Editing a nanobody against a Muldoonvirus glutaredoxin, trial by trial

The surface covered here is a patchwork: several loops supply greasy and aromatic side chains beside small polar ones, and a neighbouring helix adds two arginines. It belongs to a glutaredoxin from Muldoonvirus, one of a family of small proteins that carry out thiol-disulfide chemistry. The binder is a nanobody, a single antibody domain that reaches its target mainly through three loops, CDR1 to CDR3. Nothing was measured in a laboratory: the structures and the outcomes below are all computed.

Target sequence: MIKVYGLPKRVENCYACKRTRQVLDALGVEYKYHEIYEMAGVISWKPGMRAVMQEARAVHGHSSVPLVYSGDTYVGGLRKLLEHLESLGYDTDI

Starting nanobody: EVQLVESGGGLVQAGGSLRLSCVASGINFEDDLMAWYRQPPGNERDWVATIVGAHPDYADSVKGRFTVSRDNAKNTLYLQMNSLEPEDTATYYCWDSDNKIWGQGTLVTVSS

Backbone model:
């Protein structure tokens, strides 16, 4: 199961987050998209998301979005996801 | 204790620029979800910009004119405001989501 952590879809200005979803959708790869914060009322972290992002920074040096895992295995951002998918036999030139 | 202090507000003519600062004390905000809000006279507090890590997001009304950034060494959040319009007149507040605190605000007045 691919897990993608990124900006809220509603106000997203992150091309890489959007492209990640587009590629996974087009390839039929199962994934879960976790919005890291919510915009209802005052902006706040969604439950558990601060911890996810903090760990990615501390353990993997990853401080950007999207943040991608395969199960519990760190993958990286968009470029690393594409490399990961190609290693599994997907054609990511779409 | 933990405080956020905004500065850099003032009176500016339409088309002008201002740079707001928000200095945090009593905390290290490096990993915090930070935002700028503004409250126009007689209106509700509106979202302006958000930053997490180095990744910003903006309200449509300010996109392309405002830039949020963070200097973690100085524990300071910035809002660069260009091409200011009278509708940008408001008290600007910084918000730290992790500590759930507001600054006291800095007034920006844009005259025509």
């Amino acid at each position: 199961m691919i897990k993608v952590y990124g900006l809220p879809k509603r106000v997203e200005n992150c091309y890489a987050c959007k492209r990640t979803r587009q590629v996974l959708d087009a390839l039929g790869v199962e994934y879960k998209y976790h919005e890291i914060y919510e915009m209802a009322g005052v902006i706040s972290w969604k439950p558990g998301m601060r911890a996810v992002m903090q760990e990615a920074r501390a353990v993997h040096g990853h401080s950007s979005v999207p943040l991608v895992y395969s199960g519990d295995t760190y993958v990286g951002g968009l470029r690393k996801l594409l490399e990961h998918l190609e290693s599994l036999g997907y054609d990511t030139d779409i | 204790e933990v405080q956020l202090v905004e500065s850099g507000g003032g009176l500016v003519q339409a088309g002008g620029s201002l740079r707001l600062s928000c200095v945090a004390s009593g905390i290290n905000f490096e990993d915090d979800l930070m935002a700028w809000y503004r409250q126009p006279p007689g209106n509700e507090r509106d979202w302006v910009a958000t930053i997490v890590g180095a990744h910003p997001d903006y309200a449509d009304s300010v996109k392309g004119r405002f830039t949020v950034s963070r200097d973690n060494a100085k524990n300071t959040l910035y809002l660069q405001m260009n091409s200011l319009e009278p509708e940008d007149t408001a008290t600007y507040y910084c918000w730290d989501s992790d500590n759930k605190i507001w600054g006291q605000g800095t007034l920006v007045t844009v005259s025509s």

Residues are numbered sequentially along each chain, not by an antibody scheme. At the start, the binder's Leu33 (CDR1) sat among target residues Tyr37, Ile43, Ser44 and Trp45. Its CDR2 ran past Leu7, Val11, Asn13 and Val65. In CDR3, Trp95 covered the target's Val42, while Asp98 met Trp45 and Arg50. Each trial edited the parent sequence, meaning the best design so far, and was compared with it.

Trial 1. The edits were Asp31Gln and Leu33Ile in CDR1, with His55Phe and Asp57His in CDR2. Asp31 had formed a salt bridge with target Arg57, and Leu33 filled the pocket described above. His55 touched Leu7, Cys14 and Val65; Asp57 lay by Val11 and hydrogen-bonded to Asn13. The combination was expected to be a weaker binder, so the parent sequence stayed unchanged. Gln31 still touched Arg57 but without the salt bridge, Ile33 lost Ile43 and Ser44, and His57 exchanged Asn13 for Leu7 and Tyr37. Losing a negative charge opposite Arg57 may have contributed, though the four edits cannot be separated.

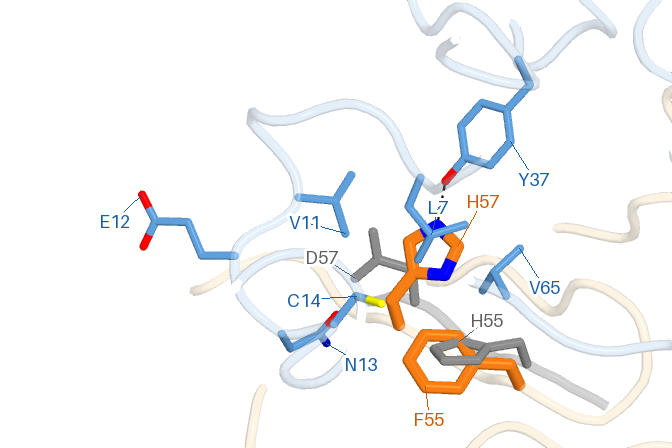
Asp57His and His55Phe near target residues Leu7, Val11, Asn13, Tyr37 and Val65, with the old side chains gray, the new ones orange and the target's residues blue. These views use one predicted model apiece and draw its polar contacts as dashes; only those that persist from model to model count as bonds in the text.

Trial 2. Asp57Val in CDR2 was paired with Asp98Tyr in CDR3. Asp57 had its hydrogen bond to target Asn13, and Asp98 had a hydrogen bond to Trp45 and a salt bridge with Arg50. The pair was predicted to be neutral, and the parent sequence was kept. Val57 still rested against Val11 and Asn13, while Tyr98 lay against Arg50 without the charge pairing. The binder's Asp32 picked up a hydrogen bond to Trp45, which may have offset part of what was lost.

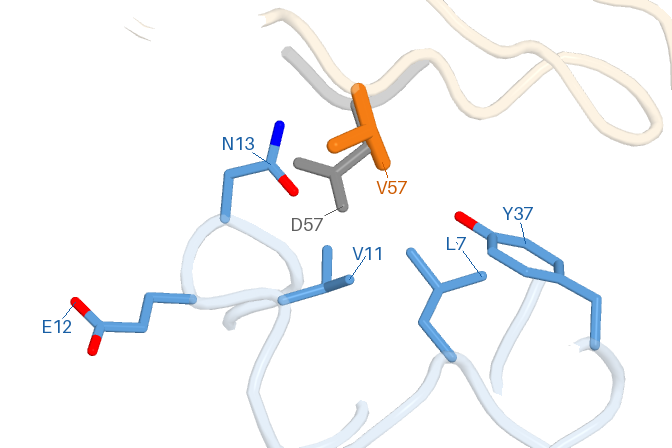
Asp57Val beside target residues Val11, Asn13 and Tyr37.

Trial 3. A single edit, Trp95Thr, fell at the base of CDR3. Trp95 had covered target Val42 and hydrogen-bonded through its side chain to the backbone of Ile43. The edit was predicted to be strongly deleterious, and the parent sequence was retained. The model could no longer place the complex with confidence, so no new contacts can be read. The likely reason is size: threonine is far too small to replace the broad aromatic surface of tryptophan.

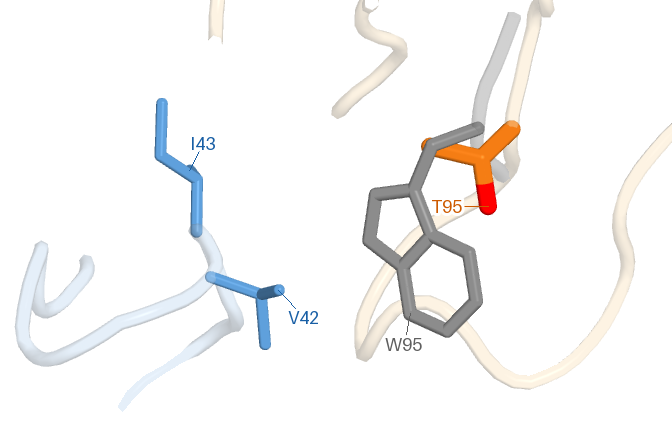
Trp95Thr beside target residues Val42 and Ile43.

Trial 4. The one edit was Pro56Glu, in CDR2, where the proline had made no lasting contact with the target. Glu56 ranked higher, and it was carried forward into the parent sequence. Its backbone, not its acidic side chain, hydrogen-bonded to target Asn13, and neighbouring His55 gained a hydrogen bond to the backbone of Val65. Glu30 in CDR1 gave up its packing against Arg57. Proline's ring restricts the backbone, so removing it may have let the loop settle better; the contacts do not show why glutamate in particular would help.

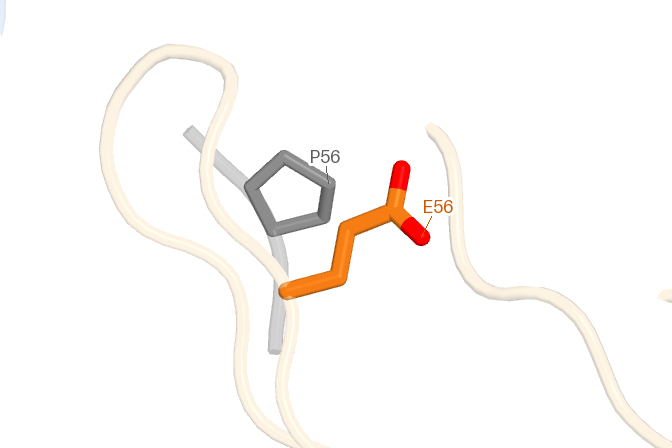
Pro56Glu, with no target residue close enough to be drawn.

Trial 5. Asn28Thr in CDR1 and Gly53Thr in CDR2 were tried together. Neither original residue had a steady contact with the target. The pair was predicted to be beneficial, and both edits joined the parent sequence. Thr28 still touched nothing on the target, whereas the side chain of Thr53 lay against Ser63 and hydrogen-bonded to its backbone. Thr50 lost its contact with target Tyr37. Giving a bare glycine position a small polar side chain beside a serine is a plausible source of the gain, but the share due to Thr28 is unknown.

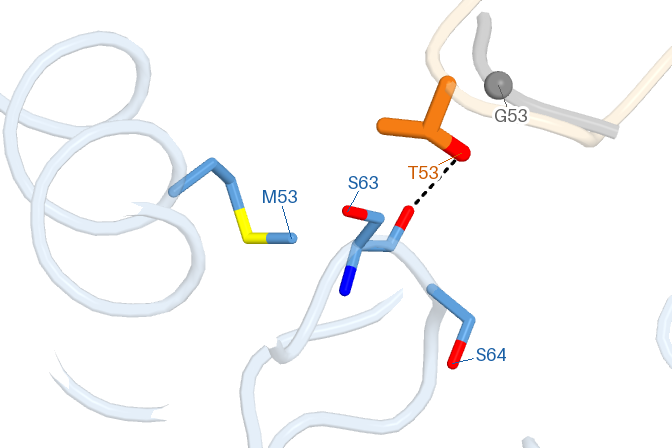
Gly53Thr beside target residues Met53, Ser63 and Ser64.

Trial 6. Four neighbouring CDR2 edits came next: Thr53Tyr, Ala54Ser, His55Ile and Asp57Gly. Thr53 had its contacts with target Ser63, which Ala54 only grazed; His55 touched Leu7 and Cys14; Asp57 lay by Val11 and hydrogen-bonded to Asn13. Predicted binding was stronger, and all four edits were carried forward. Tyr53 now spanned Met53, Arg57 and Ser63, and Ile55 met Leu7, Ser63, Ser64 and Val65. Ser54 stayed marginal, and Gly57 kept only faint contacts. A larger aromatic at 53 and a nonpolar side chain at 55 probably suited this surface, although the trial does not divide the credit.

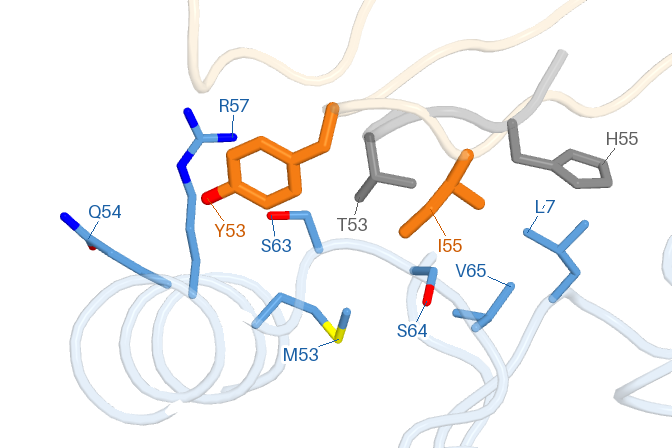
His55Ile and Thr53Tyr among target residues Leu7, Met53, Arg57, Ser63, Ser64 and Val65.

Trial 7. Leu33Ile in CDR1 was combined with Ile55Tyr in CDR2. In the parent sequence, Leu33 touched target Tyr37, Ile43, Ser44 and Trp45, and Ile55 had the contacts just described. The pair was predicted to be highly damaging and was not adopted. Ile33 kept only Tyr37 and Trp45. Tyr55 reached Leu7, Cys14 and Val65 and gained a hydrogen bond to Val65's backbone, but lost both serines. The bulkier, more polar tyrosine may have fitted poorly in isoleucine's place, though the loss at 33 is just as open to blame.

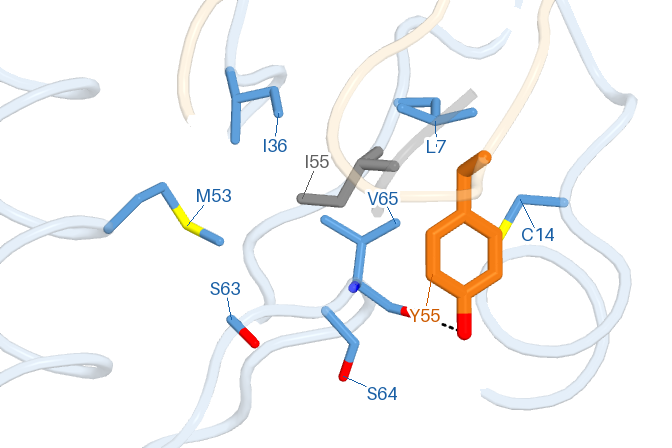
Ile55Tyr among target residues Leu7, Cys14, Ser63, Ser64 and Val65.

Trial 8. Leu33Pro in CDR1 accompanied Tyr53Asp, Ile55Phe and Gly57Val in CDR2. Leu33 and Ile55 held the contacts listed in trial 7, Tyr53 lay across target Met53, Arg57 and Ser63, and Gly57 made only faint contacts. The set was expected to be a much weaker binder, leaving the parent sequence as it was. No reliable placement of the complex emerged, so the new contacts are unknown. Proline's rigid ring could have disturbed CDR1, but nothing here isolates that edit.

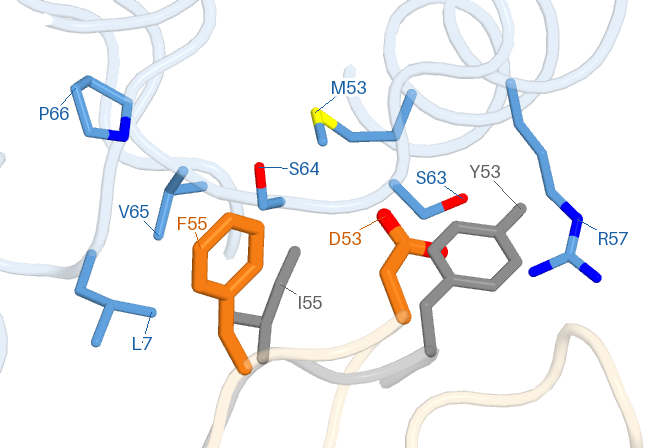
Ile55Phe and Tyr53Asp, with the variant laid onto the earlier design's pose, near target residues Leu7, Met53, Arg57, Ser63 and Val65.

Trial 9. The edits were Asp32Glu in CDR1, Tyr53Phe and Ile55Leu in CDR2, and Asp98Tyr in CDR3. Asp32 had no steady contact in the parent sequence, while Asp98 hydrogen-bonded to target Trp45 and paired with Arg50. Tyr53 and Ile55 held their usual places. The combination ranked far lower and was set aside. Glu32 took over both the Trp45 hydrogen bond and the Arg50 salt bridge, but Phe53 lost Arg57 and Leu55 lost Ser63 and Ser64. The poorer reach of Leu55 is one possible cause; Tyr98 had been tolerated in trial 2, within a different parent.

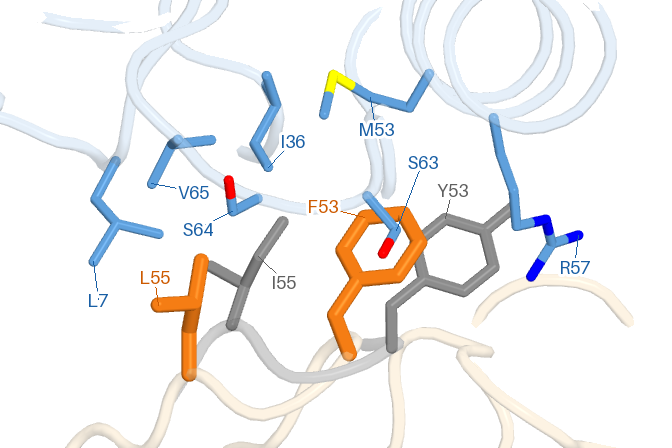
Ile55Leu and Tyr53Phe near target residues Leu7, Met53, Arg57, Ser63, Ser64 and Val65.

Trial 10. Four CDR2 edits were made: Tyr53Gly, Ile55Phe, Glu56Pro and Gly57Asp. Tyr53 had covered target Met53, Arg57 and Ser63, Ile55 sat between Leu7 and Val65, Glu56 used its backbone to hold Asn13, and Gly57 was marginal. Predicted binding was much weaker, and the parent sequence stood. Gly53 touched nothing, Phe55 met Leu7, Cys14 and Val65, and Pro56 had only a glancing contact with Asn13. Asp57 regained a hydrogen bond to Asn13. The absence of any side chain at 53 probably cost binding, alongside the other changes.

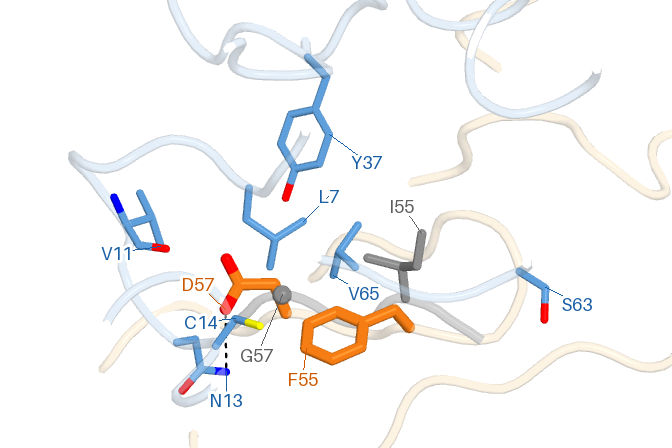
Ile55Phe and Gly57Asp near target residues Leu7, Val11, Asn13, Cys14 and Val65.

Trial 11. Tyr53Asp and Ile55Phe, both in CDR2, were tried as a pair. They replaced the aromatic contact with target Met53, Arg57 and Ser63 and the aliphatic one with Leu7, Ser63, Ser64 and Val65. The pair was predicted to be severely deleterious and was dropped. Asp53 formed a salt bridge with Arg57 but lost Met53 and Ser63. Phe55 kept all of isoleucine's partners and added Ile36 and Met53. Charge pairing apparently did not make up for the lost aromatic surface; the contacts of Phe55 alone would not have foretold the result.

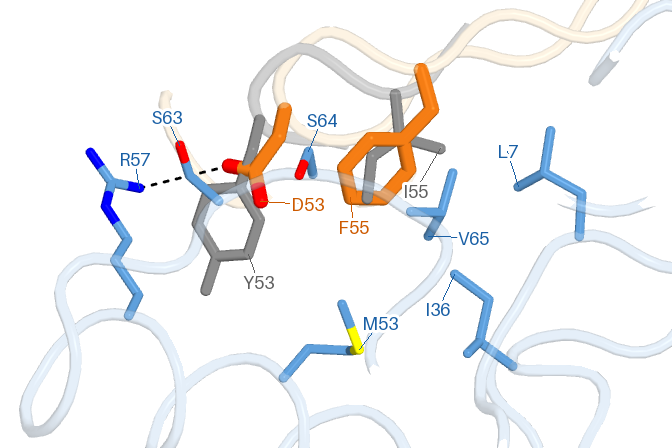
Ile55Phe and Tyr53Asp among target residues Leu7, Ile36, Met53, Arg57, Ser63 and Val65.

Trial 12. Tyr53Phe, Ile55Tyr and Tyr58Arg in CDR2 were joined by Trp95Arg in CDR3. Tyr58 had packed against target Asn13 and hydrogen-bonded to it through its backbone; Trp95 covered Val42 and bonded to Ile43's backbone. Residues 53 and 55 were as before. The set was predicted to be very damaging, so the parent sequence remained. Phe53 lost Ser63, Tyr55 kept only Ser64 and Val65, and Arg58 had merely slight contacts. Arg95 still touched Val42 but lost the hydrogen bond. Replacing an aromatic with a charged chain at 95 may have hurt, in line with trial 3.

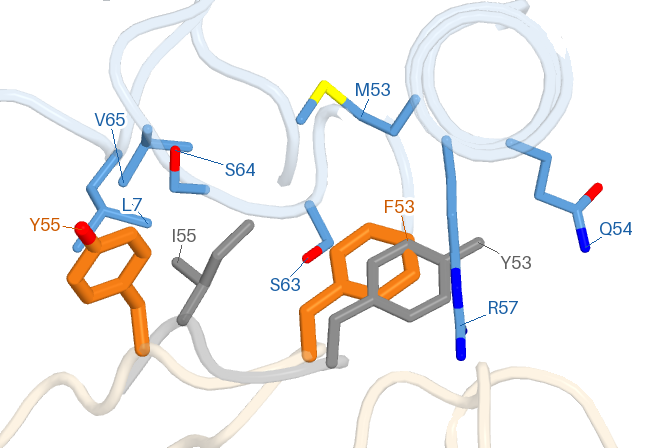
Ile55Tyr and Tyr53Phe near target residues Leu7, Met53, Arg57, Ser63, Ser64 and Val65.

Trial 13. The edits Ser54Val, Ile55Tyr, Gly57Pro and Tyr58Asn again clustered in CDR2. Ser54 and Gly57 had been marginal, Ile55 was well buried against the target's Leu7 and Val65 region, and Tyr58 held Asn13. The combination was expected to be a far weaker binder and was not carried forward. Val54 gained Met53, Ser63 and Ser64, yet Tyr55 only skimmed the two serines, and residues 57 and 58 touched nothing. Loss of the nonpolar contact at 55 is a likely contributor, but not a proven sole cause.

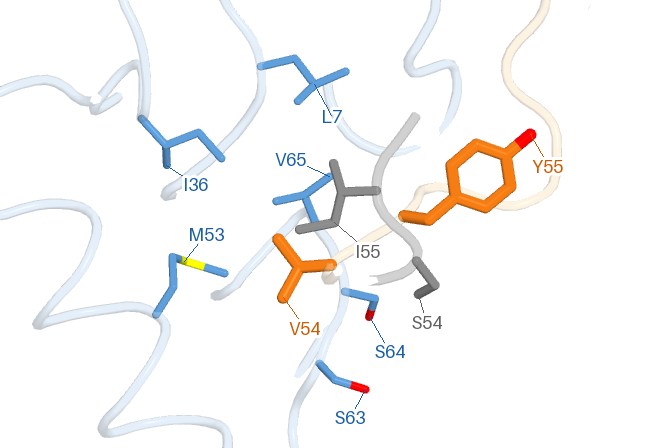
Ile55Tyr and Ser54Val near target residues Leu7, Met53, Ser63, Ser64 and Val65.

Trial 14. This set combined Asp31Thr in CDR1, Tyr53Phe and Gly57Ala in CDR2, and Ser97Asn in CDR3. Asp31 had slight contacts with target Trp45 and Arg57, Tyr53 and Gly57 were as before, and Ser97's side chain hydrogen-bonded to the backbone of Ile43. Together the edits were predicted to be tolerated, with no clear change, and the parent sequence was kept. Thr31 hydrogen-bonded to Gln54, and Phe53 held all of tyrosine's partners while adding Gln54. Asn97 lost its bond and rested on Ser44 instead. Phenylalanine keeps the aromatic ring, which may be what matters most at 53.

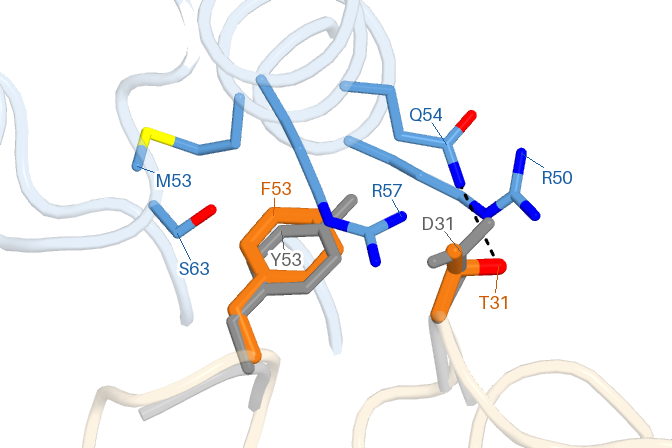
Tyr53Phe and Asp31Thr near target residues Met53, Gln54, Arg57 and Ser63.

Trial 15. Leu33Met in CDR1 was tested with Thr50Ile, Tyr53Glu and Ile55Asp in CDR2. Thr50 had touched target Tyr37; the other three held the contacts already described. The combination ranked far lower, and the parent sequence was unchanged. Met33 reproduced leucine's contacts and Ile50 added Ile43. Glu53 paired with Arg57 but lost Met53, while Asp55 lost Leu7 and Ser63 despite a hydrogen bond to Val65's backbone. A charged side chain probably suits the nonpolar surroundings of position 55 badly.

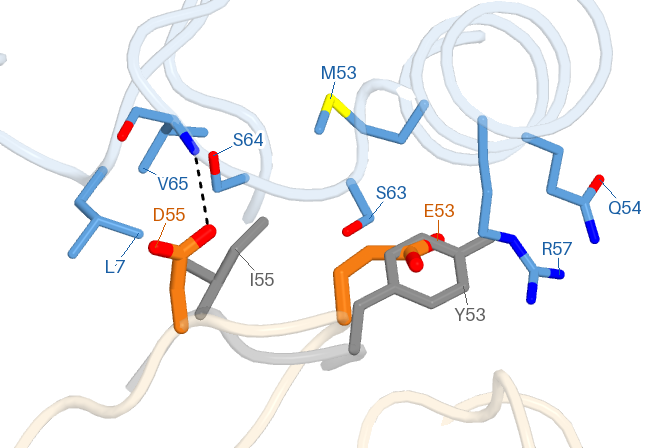
Ile55Asp and Tyr53Glu near target residues Leu7, Met53, Arg57, Ser63, Ser64 and Val65.

Trial 16. Ser97Leu was a lone edit in CDR3, replacing the serine that hydrogen-bonded to the backbone of target Ile43. It was predicted to be strongly deleterious and was rejected. Leu97 packed against Ile43, Ser44 and Trp45, but the hydrogen bond was gone. Leu33 lost Ser44, and Ala35 lost Ile43. Asn97 had also given up that bond in a tolerated set, so the bulk and nonpolar character of leucine are the likelier problem.

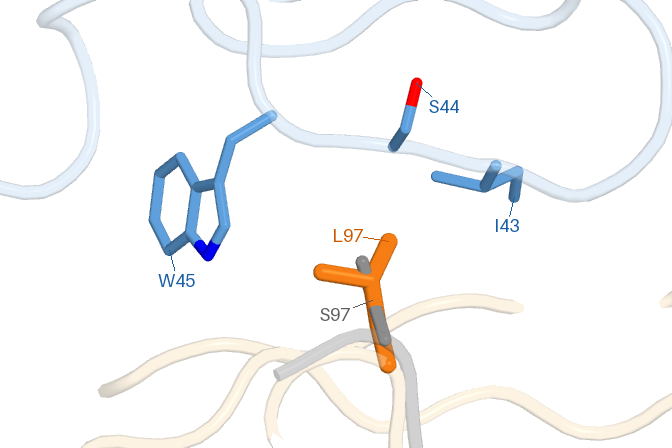
Ser97Leu beside target residues Ile43, Ser44 and Trp45.

Trial 17. Leu33Met in CDR1 was paired with Val52Gly in CDR2. Leu33 occupied its usual pocket, and Val52 lay against target Trp45. Predicted binding was much weaker, and neither edit was kept. The complex could not be placed confidently, so there are no new contacts to interpret. Glycine removes the nonpolar side chain facing Trp45, a plausible cost, but the effect of Met33 cannot be separated from it.

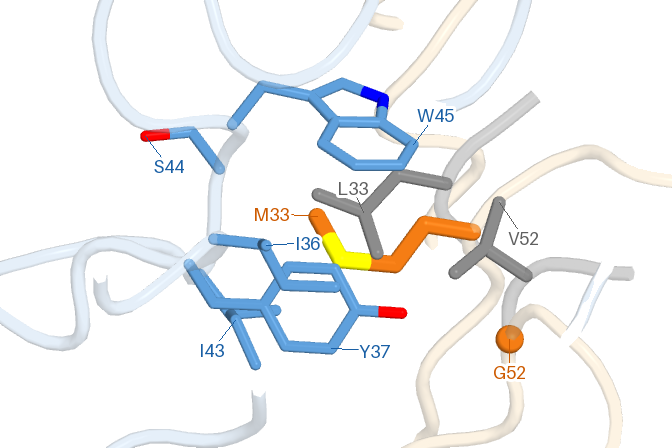
Leu33Met and Val52Gly near target residues Tyr37, Ile43, Ser44 and Trp45.

Trial 18. Tyr53Glu was made alone in CDR2, where the tyrosine had spanned target Met53, Arg57 and Ser63. It was expected to be a weaker binder, and the parent sequence held. Glu53 formed a salt bridge with Arg57 but lost Met53 and Ser63. Asp32 also gained a salt bridge with Arg50. As an isolated edit, this supports the view that aromatic packing at 53 is worth more than an added charge pair.

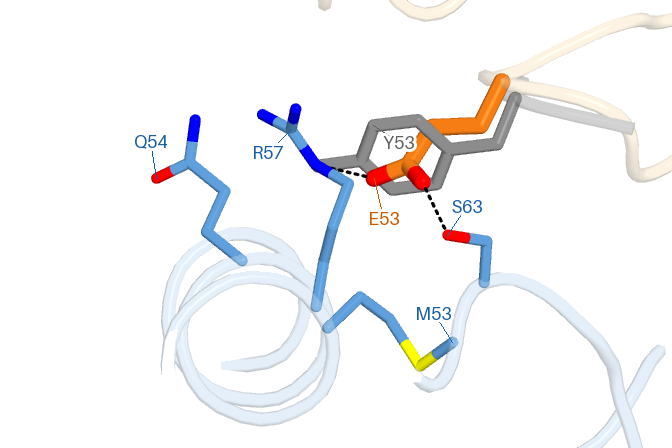
Tyr53Glu near target residues Met53, Gln54, Arg57 and Ser63.

Trial 19. Ile55Phe was also made alone, replacing the CDR2 isoleucine that touched target Leu7, Ser63, Ser64 and Val65. It was predicted to be highly damaging, and isoleucine was retained. Phe55 kept Leu7 and Val65 and gained Cys14, but lost both serines. Around it, Tyr53 lost Arg57, and Tyr58 and Lys63 lost their contacts with Asn13. The larger, flat ring may have been accommodated only at its neighbours' expense.

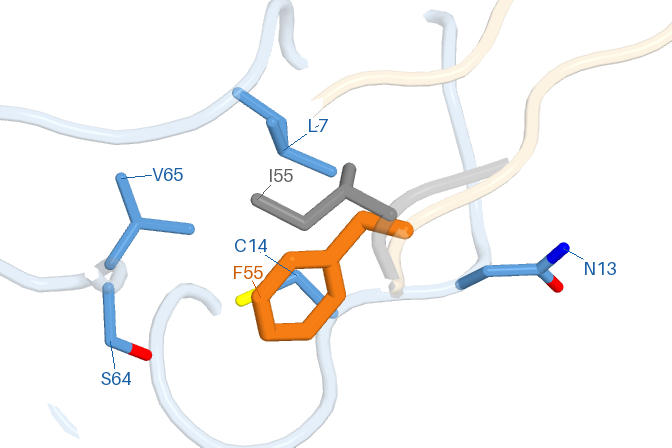
Ile55Phe, with the old binder laid onto the new pose, near target residues Leu7, Asn13, Cys14, Ser64 and Val65.

The overall best was therefore the design from trial 6, carrying Asn28Thr, Gly53Tyr, Ala54Ser, His55Ile, Pro56Glu and Asp57Gly relative to the start. It was predicted to be a far stronger binder than the starting nanobody.

Final nanobody: EVQLVESGGGLVQAGGSLRLSCVASGITFEDDLMAWYRQPPGNERDWVATIVYSIEGYADSVKGRFTVSRDNAKNTLYLQMNSLEPEDTATYYCWDSDNKIWGQGTLVTVSS

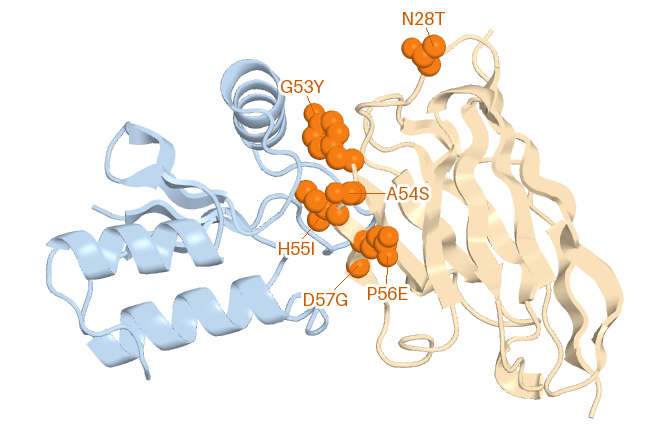
The whole final complex, with the target pale blue, the binder pale orange and the side chains that differ from the start shown as orange spheres.

What did this target want? The predictions favored an aromatic side chain at binder position 53, over the target's Met53, Arg57 and Ser63. Tyrosine served well, phenylalanine was tolerated in one set, and glutamate alone was worse despite its salt bridge. At 55, beside Leu7 and Val65, they favored isoleucine. Phenylalanine alone was far worse, and every set with tyrosine, leucine or aspartate there also fell far behind.

In CDR3, they favored keeping Trp95 over Val42 and a small polar residue at 97 near Ile43; threonine at 95 and leucine at 97 each did great harm alone. Glutamate was favored over proline at 56, where the backbone meets Asn13. At 57, glycine belonged to the best design, but its own contribution was never isolated.

Other lessons are more tentative. Leu33 and Val52 looked worth keeping near Trp45, since every set that changed them did worse, yet neither was tested alone. Acidic residues facing Arg50 and Arg57 made sensible charge pairs, but Asp98Tyr was neutral in one set and part of a poor one later. The predictions advise against trading well-packed aromatic or aliphatic side chains for charge, and against assuming that a larger side chain with more contacts will bind better.